Mutating an antibody Fv against a putative pterin-4-alpha-carbinolamine dehydratase

The target is a putative bacterial pterin-4-alpha-carbinolamine dehydratase: MEKLRKEEAQDLIKRLKNWKLQDEQISAQWQFTDFTEAMVFINKVAILAERHGHHPEIFNVYNRVRLTLTTHDAGGLTQKDFDLAMAIDELLS

The starting Fv, numbered sequentially along each chain: VH: QITLKESGPTLVKPTQTLTLTCTVSGFSLTKYHVNWIRQPPGKALEWLGVIGYKGKKRYNAAFMSRLTITKDNSKNQVVLTMNNMDPVDTATYYCARTGIIASASDSEYWGQGTLVTVSS VL: DIQMTQSPSSLSASVGDRVTITCKASQDIGWFLAWYQQKPGKAPKLLIYDADDLQTGVPDRFSGSGYGTDFTFTISSLQPEDIATYFCQQSLWLIWTFGQGTKLEIK

Computed backbone of the complex, before any changes:
Amino acid sequence: MEKLRKEEAQDLIKRLKNWKLQDEQISAQWQFTDFTEAMVFINKVAILAERHGHHPEIFNVYNRVRLTLTTHDAGGLTQKDFDLAMAIDELLS
Amino acid sequence: QITLKESGPTLVKPTQTLTLTCTVSGFSLTKYHVNWIRQPPGKALEWLGVIGYKGKKRYNAAFMSRLTITKDNSKNQVVLTMNNMDPVDTATYYCARTGIIASASDSEYWGQGTLVTVSS
Amino acid sequence: DIQMTQSPSSLSASVGDRVTITCKASQDIGWFLAWYQQKPGKAPKLLIYDADDLQTGVPDRFSGSGYGTDFTFTISSLQPEDIATYFCQQSLWLIWTFGQGTKLEIK
């Protein structure tokens, strides 16, 4: 999987309203009303990650979830990161 | 255009029940949380509670015995009910939208607030 | 419950000055801290979320830092339109707790 150039990543991030690009990573945060809602979301993310063959860093405290995507084997961002981010954004549409 | 507007009585007598309505426009209540916050004159903001996008509610423990938050998604309304009002409850009351997606650029909007005075 | 202690309670500074306001949490709140600006007669406006993330449309002279219990809000070069009360807010465990605020006056 080929690492994206900075310009390519900057163009792709424009398609993502919820995600921030910084330091070869993209990240986003969600806040739910309780832990159960957060865990349901995390499990839906897990299903998507297995389907895509690509996995985020998942951080959770109570109602808050942060997801961070990068491609370690490429040393930065690839199309896989953005494809998964777009699919995750659709979970709450 | 995203807006929230608080409406209801501006004067309430002690022991009466306050009912305030937050009317929203430009977004769906099924996709956002709505909070109620108040600010007594010259004092700090106090969070009262939240009704979540799926309808779950959480209240500040200091108020939960006399506080109810409900919503009607089809009418774009969120309603605050507070029983047994006291002069110390005199404050400006705000409703505020917060997003499920906290990192989104347009996640948070506040109404302009409404002053409620509690006096005999 | 989590208490937020904000200092100073009031501050007077000149246009162009660097202004610093601090907020201390009674327990570790990670980065779940926001900074708000409230101008007289207006609703609060979110400036900074997650301790150091600038809200879209907010001038970059505003910044935040901190993690855990000690947080700092900075205006790098004070402008006349920055007259307001500033306050911090924590949101760990869903419940919002606000600092008492810092009233900022221009010279």
């Amino acid at each position: 999987m080929e690492k994206l150039r900075k310009e390519e990543a900057q163009d792709l991030i424009k398609r993502l309203k919820n995600w921030k690009l910084q330091d070869e990573q993209i990240s986003a945060q969600w806040q739910f009303t309780d832990f159960t809602e957060a865990m349901v979301f995390i499990n839906k993310v897990a299903i998507l990650a297995e389907r895509h063959g690509h996995h985020p860093e998942i951080f959770n405290v109570y109602n808050r979830v942060r997801l961070t995507l990068t491609t370690h084997d490429a040393g930065g961002l690839t199309q896989k990161d953005f494809d998964l981010a777009m699919a995750i954004d659709e979970l709450l549409s | 255009q995203i807006t929230l507007k608080e409406s209801g009585p501006t004067l309430v007598k002690p022991t009466q029940t306050l009912t305030l309505t937050c009317t929203v426009s430009g977004f769906s209540l099924t996709k956002y949380h709505v909070n109620w916050i108040r600010q007594p004159p010259g004092k700090a903001l106090e969070w009262l509670g939240v009704i979540g996008y799926k309808g779950k509610k959480r209240y500040n423990a200091a108020f939960m015995s006399r506080l109810t938050i409900t919503k009607d998604n089809s009418k774009n309304q969120v309603v605050l009910t507070m029983n047994n009002m006291d002069p110390v409850d005199t404050a400006t009351y705000y409703c505020a939208r917060t997003g499920i997606i906290a990192s989104a650029s347009d996640s948070e909007y506040w109404g302009q607030g409404t002053l409620v005075t509690v006096s005999s | 419950d989590i208490q937020m202690t904000q200092s100073p309670s009031s501050l007077s500074a000149s246009v162009g000055d660097r202004v610093t306001i601090t907020c201390k949490a009674s327990q570790d709140i990670g980065w779940f801290l926001a900074w708000y600006q409230q101008k007289p007669g207006k609703a609060p406006k979110l400036l900074i979320y997650d301790a150091d993330d600038l809200q879209t449309g907010v001038p970059d002279r505003f910044s935040g830092s901190g993690y855990g219990t000690d947080f700092t809000f900075t205006i790098s070069s004070l402008q006349p339109e920055d007259i307001a009360t500033y306050f911090c807010q924590q949101s760990l465990w869903l419940i919002w707790t606000f600092g008492q605020g810092t009233k900022l006056e221009i010279k």

Every structure and every effect on binding below is a computed estimate, not a measurement.

1. The heavy-chain K31N/A102H mutant will presumably bind more weakly than the starting design, our baseline. Heavy-chain Lys31 only grazes target Ser93, while Ala102 pairs its backbone with target Gln29 and rests against Gln29 and Gln31. Histidine may be too bulky beside this strand, but the mutant cannot be placed reliably, so the cause is uncertain.

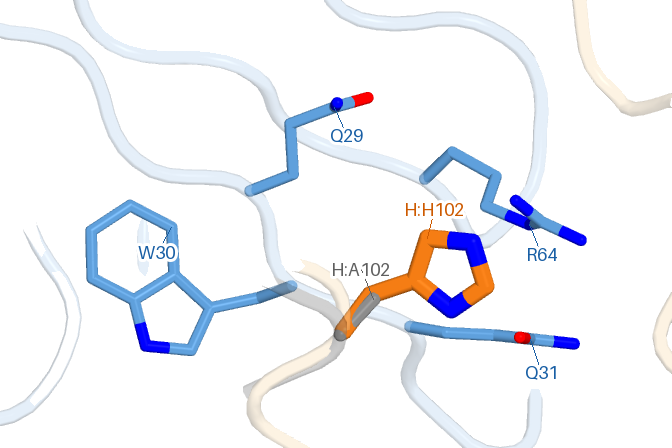
Heavy-chain A102H near target Gln29 and Gln31, with the old side chain gray, the new one orange and target residues blue. These views use one predicted model apiece and draw its polar contacts as dashes; the text follows the consensus of the predictions, so the two can differ.

2. All told, the heavy-chain I100N mutant is predicted to bind more weakly. Ile100 lies against target Phe32 and Leu92 and forms a backbone hydrogen bond with target Gln31. No trustworthy pose emerges for asparagine, but a polar amide probably suits this hydrophobic patch poorly.

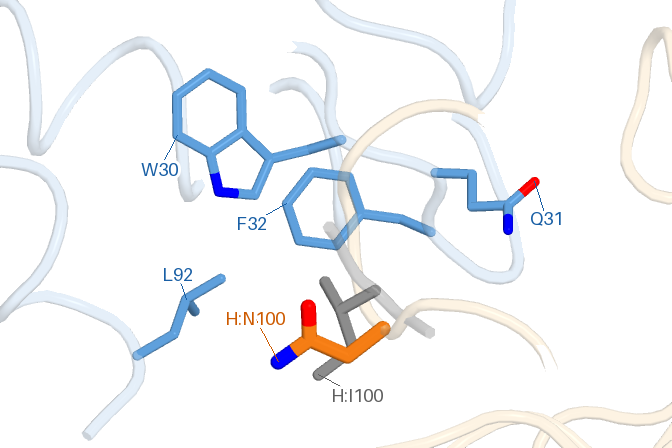
Heavy-chain I100N, overlaid on the baseline pose, near target Trp30, Phe32 and Leu92.

3. Under heavy-chain I101A with light-chain W31D, predicted affinity rises sharply, and this becomes the baseline. Heavy-chain Ala101 still touches target Asn18 and Trp30, so isoleucine's bulk seems unnecessary. Light-chain position 31 trades packing against target Phe59 and Arg66 for a salt bridge to target Lys20. An acid plausibly suits this basic region, though either mutation could supply the gain.

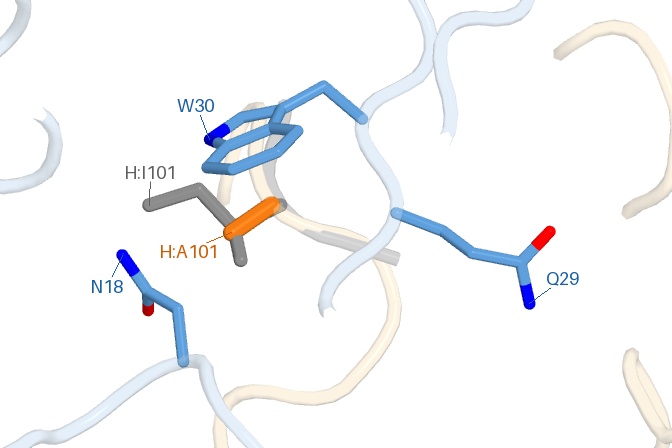
Heavy-chain I101A beside target Asn18, Gln29 and Trp30.

4. With heavy-chain A101G and light-chain W93F, predicted engagement with the target fades. Heavy-chain Gly101 lacks the methyl group that meets target Asn18 and Trp30, and may also loosen the loop. Light-chain Phe93 keeps its backbone hydrogen bonds and its contact with target Val61, but leaves target Tyr62 and Arg64. These losses cannot be separated here.

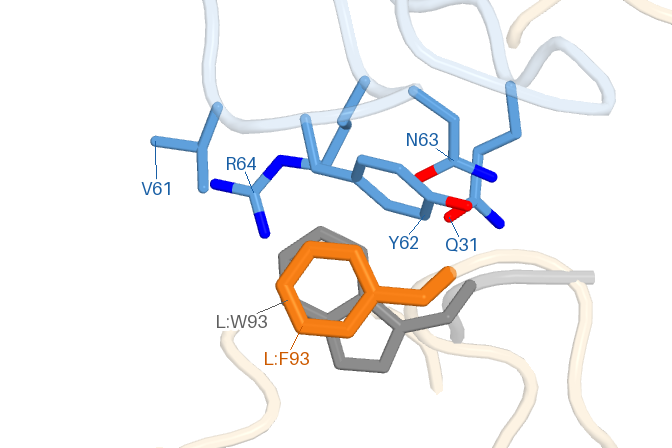
Light-chain W93F among target Val61, Tyr62 and Arg64.

5. Once heavy-chain G52L and light-chain L92H are introduced, the Fv is expected to bind much more loosely. Heavy-chain Leu52 reaches target Thr33, but light-chain His92 loses leucine's packing against target Arg64. Heavy-chain His33 and Tyr53 also lose their contacts with target Gln31 and Phe32, respectively. Bulk at position 52 may displace these neighbours, and new polar contacts elsewhere apparently do not compensate.

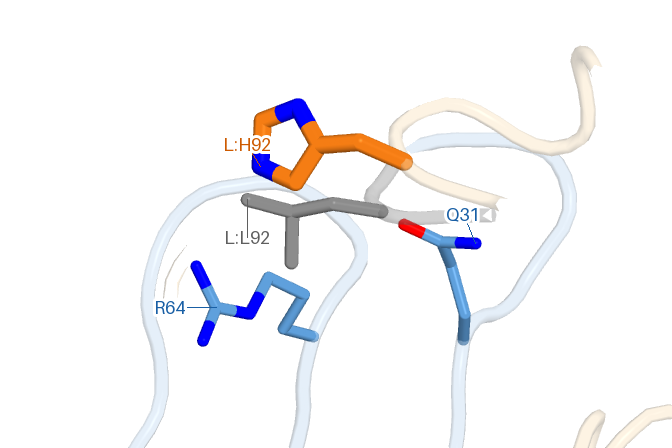
Light-chain L92H beside target Gln31 and Arg64.

6. The mutant combining heavy-chain K54Y/I100E with light-chain F32T will presumably bind far more weakly than the baseline. Beforehand, heavy-chain Lys54 touches target Glu37, light-chain Phe32 covers target Gln29 and Gln31, and heavy-chain Ile100 meets target Trp30, Phe32 and Leu92. The new arrangement is unresolved, but burying a charge in that hydrophobic patch is a likely cost.

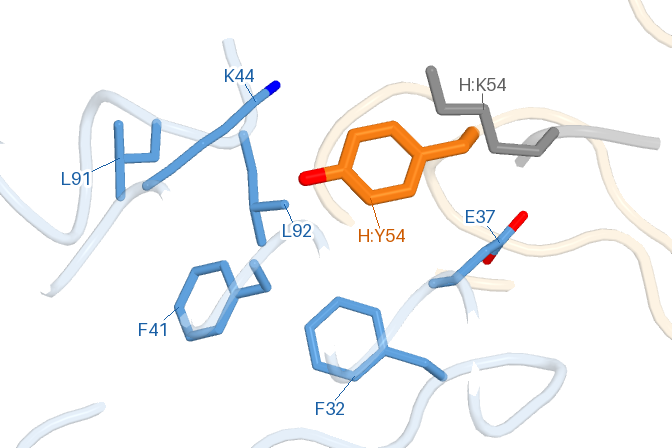
Heavy-chain K54Y near target Phe32, Glu37 and Phe41.

7. All told, the heavy-chain I100S/A102V mutant is predicted to bind far more weakly. Both positions keep their backbone bonds to the target strand, and Val102 adds contact with target Trp30. Ser100, however, gives up the packing against target Trp30, Phe32 and Leu92, which suggests that backbone pairing alone is not enough.

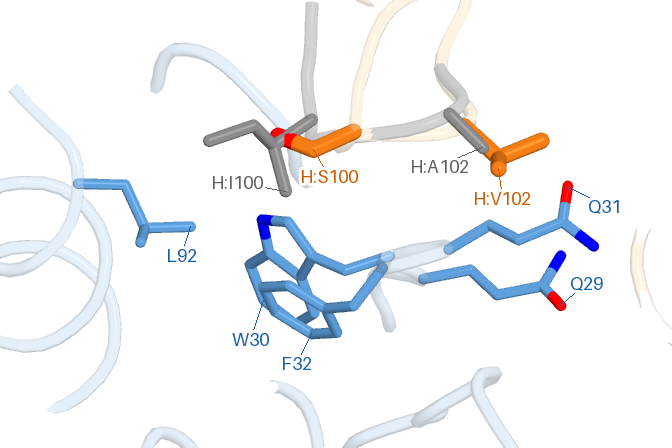
Heavy-chain I100S/A102V along target Gln29 to Phe32, with Leu92.

8. Under light-chain S91I, predicted affinity hardly moves, and the baseline stays. The residue's backbone hydrogen bond switches from target Gln31 to Arg64, which the isoleucine also leans against. Elsewhere, heavy-chain Ile100 loses target Leu92 while heavy-chain His33 gains target Phe32, so gains and losses may cancel.

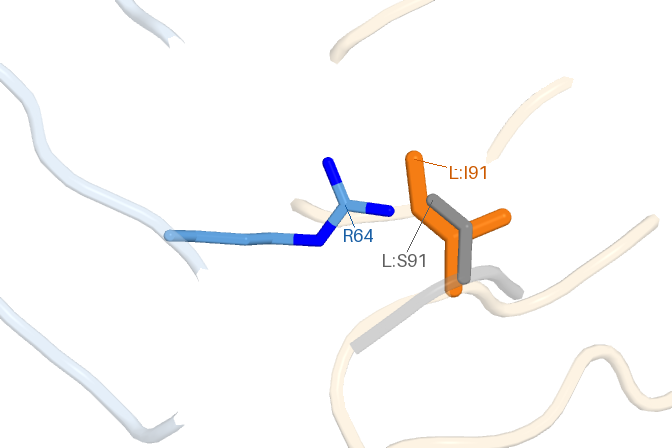
Light-chain S91I beside target Arg64, with the baseline overlaid on the new pose.

9. With heavy-chain I100S/A102V and light-chain W93F, modelled engagement fades sharply. Heavy-chain Ser100 and Val102 retain only their backbone bonds. Light-chain Phe93 touches target Tyr62 but loses tryptophan's other contacts, including backbone bonds to target Gln31 and Asn63. As in mutant 7, the vacated hydrophobic patch is the main suspect.

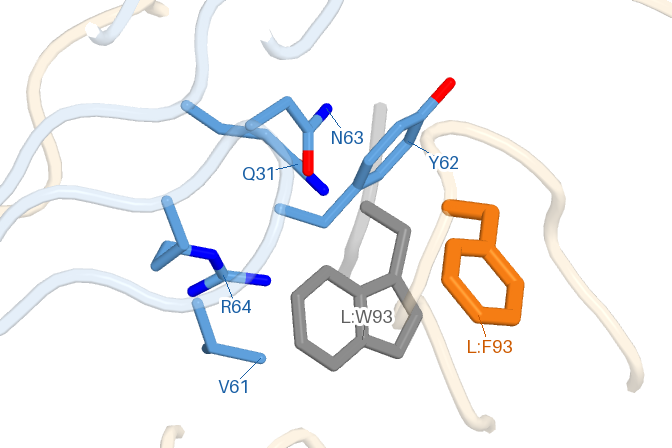
Light-chain W93F near target Gln31, Tyr62 and Asn63.

10. Once heavy-chain G52Q/Y53F/I100V is introduced, the Fv is expected to bind much more loosely. Gln52 hydrogen-bonds to target Thr33, but the pose shifts and Phe53 leaves target Phe32. Val100, though hydrophobic, keeps only its backbone bond. Crowding at position 52 and shorter reach at position 100 may both contribute.

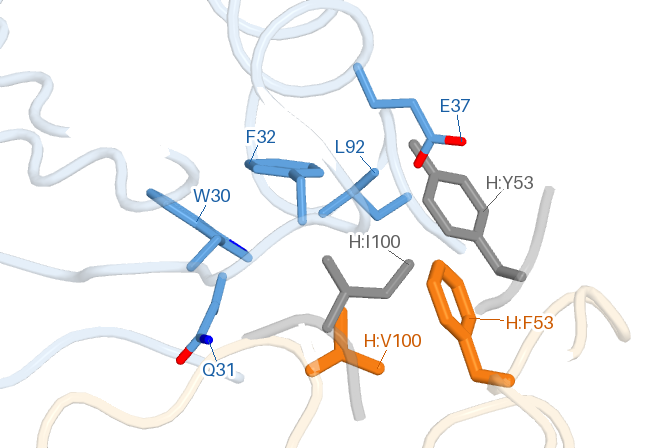
Heavy-chain Y53F/I100V near target Trp30, Phe32, Glu37 and Leu92.

11. The heavy-chain K56Y/A104Q mutant will presumably bind far more weakly than the baseline. Lys56 forms a salt bridge with target Asp34, whereas Ala104 merely brushes target Lys17 and Asn18. Tyrosine cannot replace that charge pair, a reasonable explanation, although the mutant has no dependable structure to check it against.

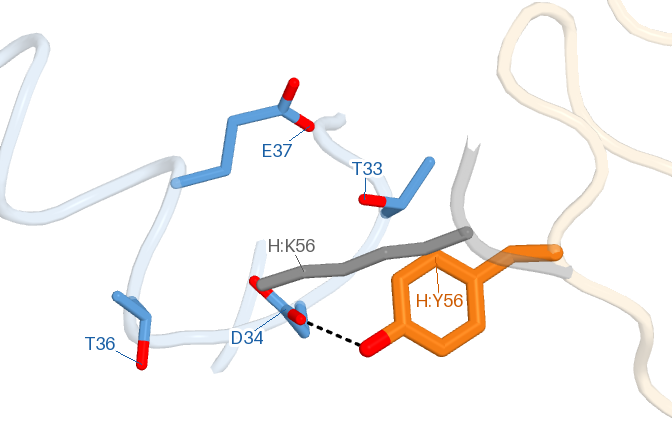
Heavy-chain K56Y near target Thr33, Asp34 and Glu37.

12. All told, the heavy-chain Y53F/I100T/S103F mutant is predicted to bind far more weakly. Phe53 preserves contact with target Phe32, and Phe103 spreads over target Lys20, Ser27, Ala28 and Gln29, where serine makes little contact. Thr100, however, loses the hydrophobic patch. Added surface elsewhere apparently cannot replace that anchor, and may carry its own cost.

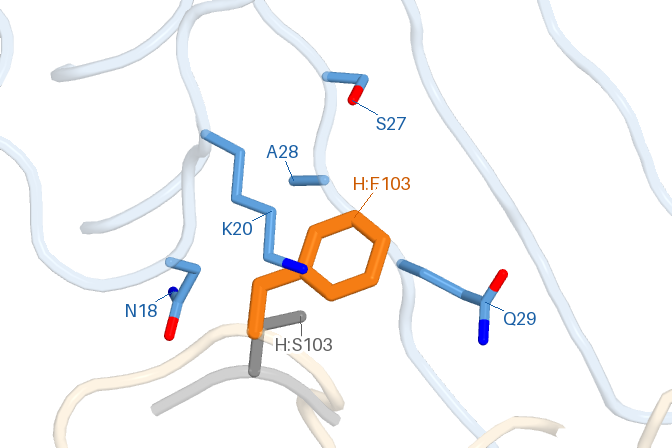
Heavy-chain S103F beside target Lys20, Ser27, Ala28 and Gln29.

13. Under heavy-chain A102V with light-chain L92S/W93F, predicted affinity moves upward, giving a new baseline. Light-chain Phe93 keeps tryptophan's contacts and adds packing against target Asn63. Yet light-chain Ser92 leaves target Arg64, and heavy-chain Val102 loses its backbone bond to target Gln29, so the contacts do not readily explain the gain. That Val102 and Phe93 are accepted here points further to I100S in mutants 7 and 9, and to A101G in mutant 4.

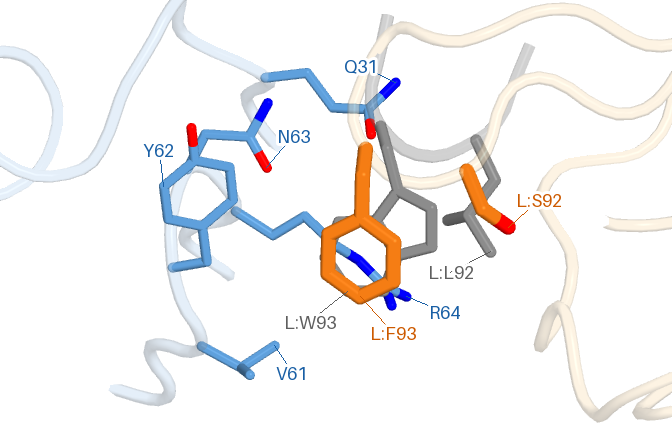
Light-chain L92S/W93F near target Gln31 and Val61 to Arg64.

14. The light-chain F32L mutant's predicted engagement intensifies, and it becomes the baseline. Leucine stays against target Gln31 and Arg64 but releases Gln29. Heavy-chain Ser103 gains hydrogen bonds to the backbone of target Asn18 and Gln29, and heavy-chain Lys56 gains a salt bridge to target Glu37, although light-chain Phe93 loses target Val61 and Asn63. A smaller but still hydrophobic side chain may let the heavy-chain loops settle better.

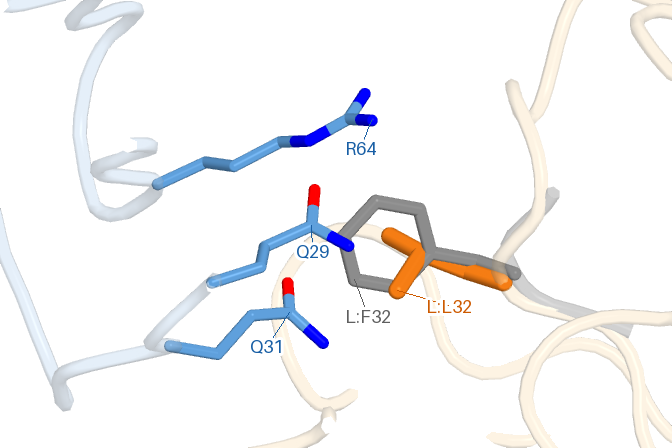
Light-chain F32L beside target Gln29, Gln31 and Arg64.

15. Once heavy-chain A104I/S105N and light-chain D31W are introduced, the Fv is expected to bind much more loosely. Heavy-chain Ile104 loses alanine's contact with target Asn18, while Asn105 still bonds to the backbone of target Lys17. Light-chain Trp31 lies against target Gln29, Phe59 and Arg66, but forfeits the salt bridges that aspartate now makes with target Arg64 and Arg66. This agrees with mutant 3 in favoring an acid, though neither isolates it.

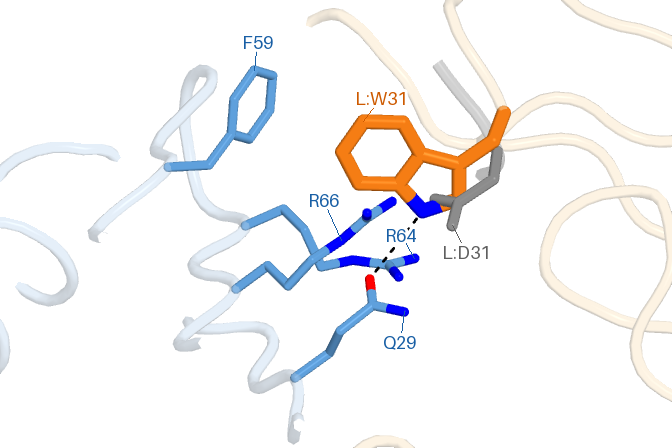
Light-chain D31W near target Phe59, Arg64 and Arg66, with the baseline overlaid on the new pose.

16. The heavy-chain K31R mutant will presumably bind on par with the baseline, and lysine stays. Both long, basic side chains rest against target Ser93 and hydrogen-bond to its backbone, so they appear interchangeable.

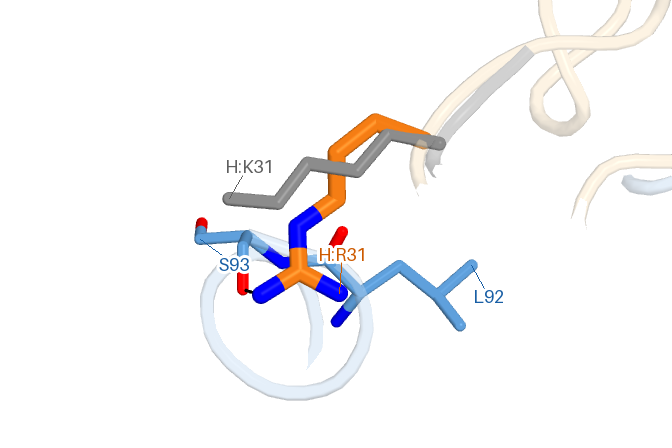
Heavy-chain K31R beside target Leu92 and Ser93.

The best design is mutant 14, which carries heavy-chain I101A/A102V and light-chain W31D/F32L/L92S/W93F. Its interface is modelled with confidence, and it is predicted to bind far more strongly than the start: VH: QITLKESGPTLVKPTQTLTLTCTVSGFSLTKYHVNWIRQPPGKALEWLGVIGYKGKKRYNAAFMSRLTITKDNSKNQVVLTMNNMDPVDTATYYCARTGIAVSASDSEYWGQGTLVTVSS VL: DIQMTQSPSSLSASVGDRVTITCKASQDIGDLLAWYQQKPGKAPKLLIYDADDLQTGVPDRFSGSGYGTDFTFTISSLQPEDIATYFCQQSSFLIWTFGQGTKLEIK

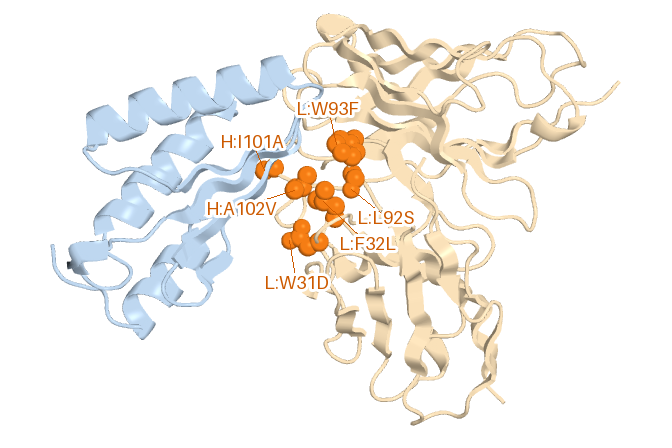
The final complex, with the target pale blue, the binder pale orange and side chains that differ from the start as orange spheres.

The predictions favor a binder whose third heavy-chain loop pairs its backbone with the target strand at Gln29 and Gln31, and sets heavy-chain Ile100 against target Trp30, Phe32 and Leu92. Compact residues follow it: alanine at 101, valine at 102, serine at 103 and alanine at 104.

Around this core, they favor complementary charges. Heavy-chain Lys56 meets target Asp34 and Glu37, light-chain Asp31 meets target Arg64 and Arg66, and light-chain Asp50 and Asp53, never varied here, meet target Lys20. Leucine is preferred to phenylalanine at light-chain 32, an aromatic ring at light-chain 93 covers target Tyr62, and either lysine or arginine serves at heavy-chain 31.

The clearest thing to avoid is a polar, charged or shorter side chain at heavy-chain 100. More tentatively, since these appear only in combinations, the predictions disfavor glycine at heavy-chain 101, bulk at heavy-chain 52 or 104, loss of the charge at heavy-chain 56, and tryptophan at light-chain 31.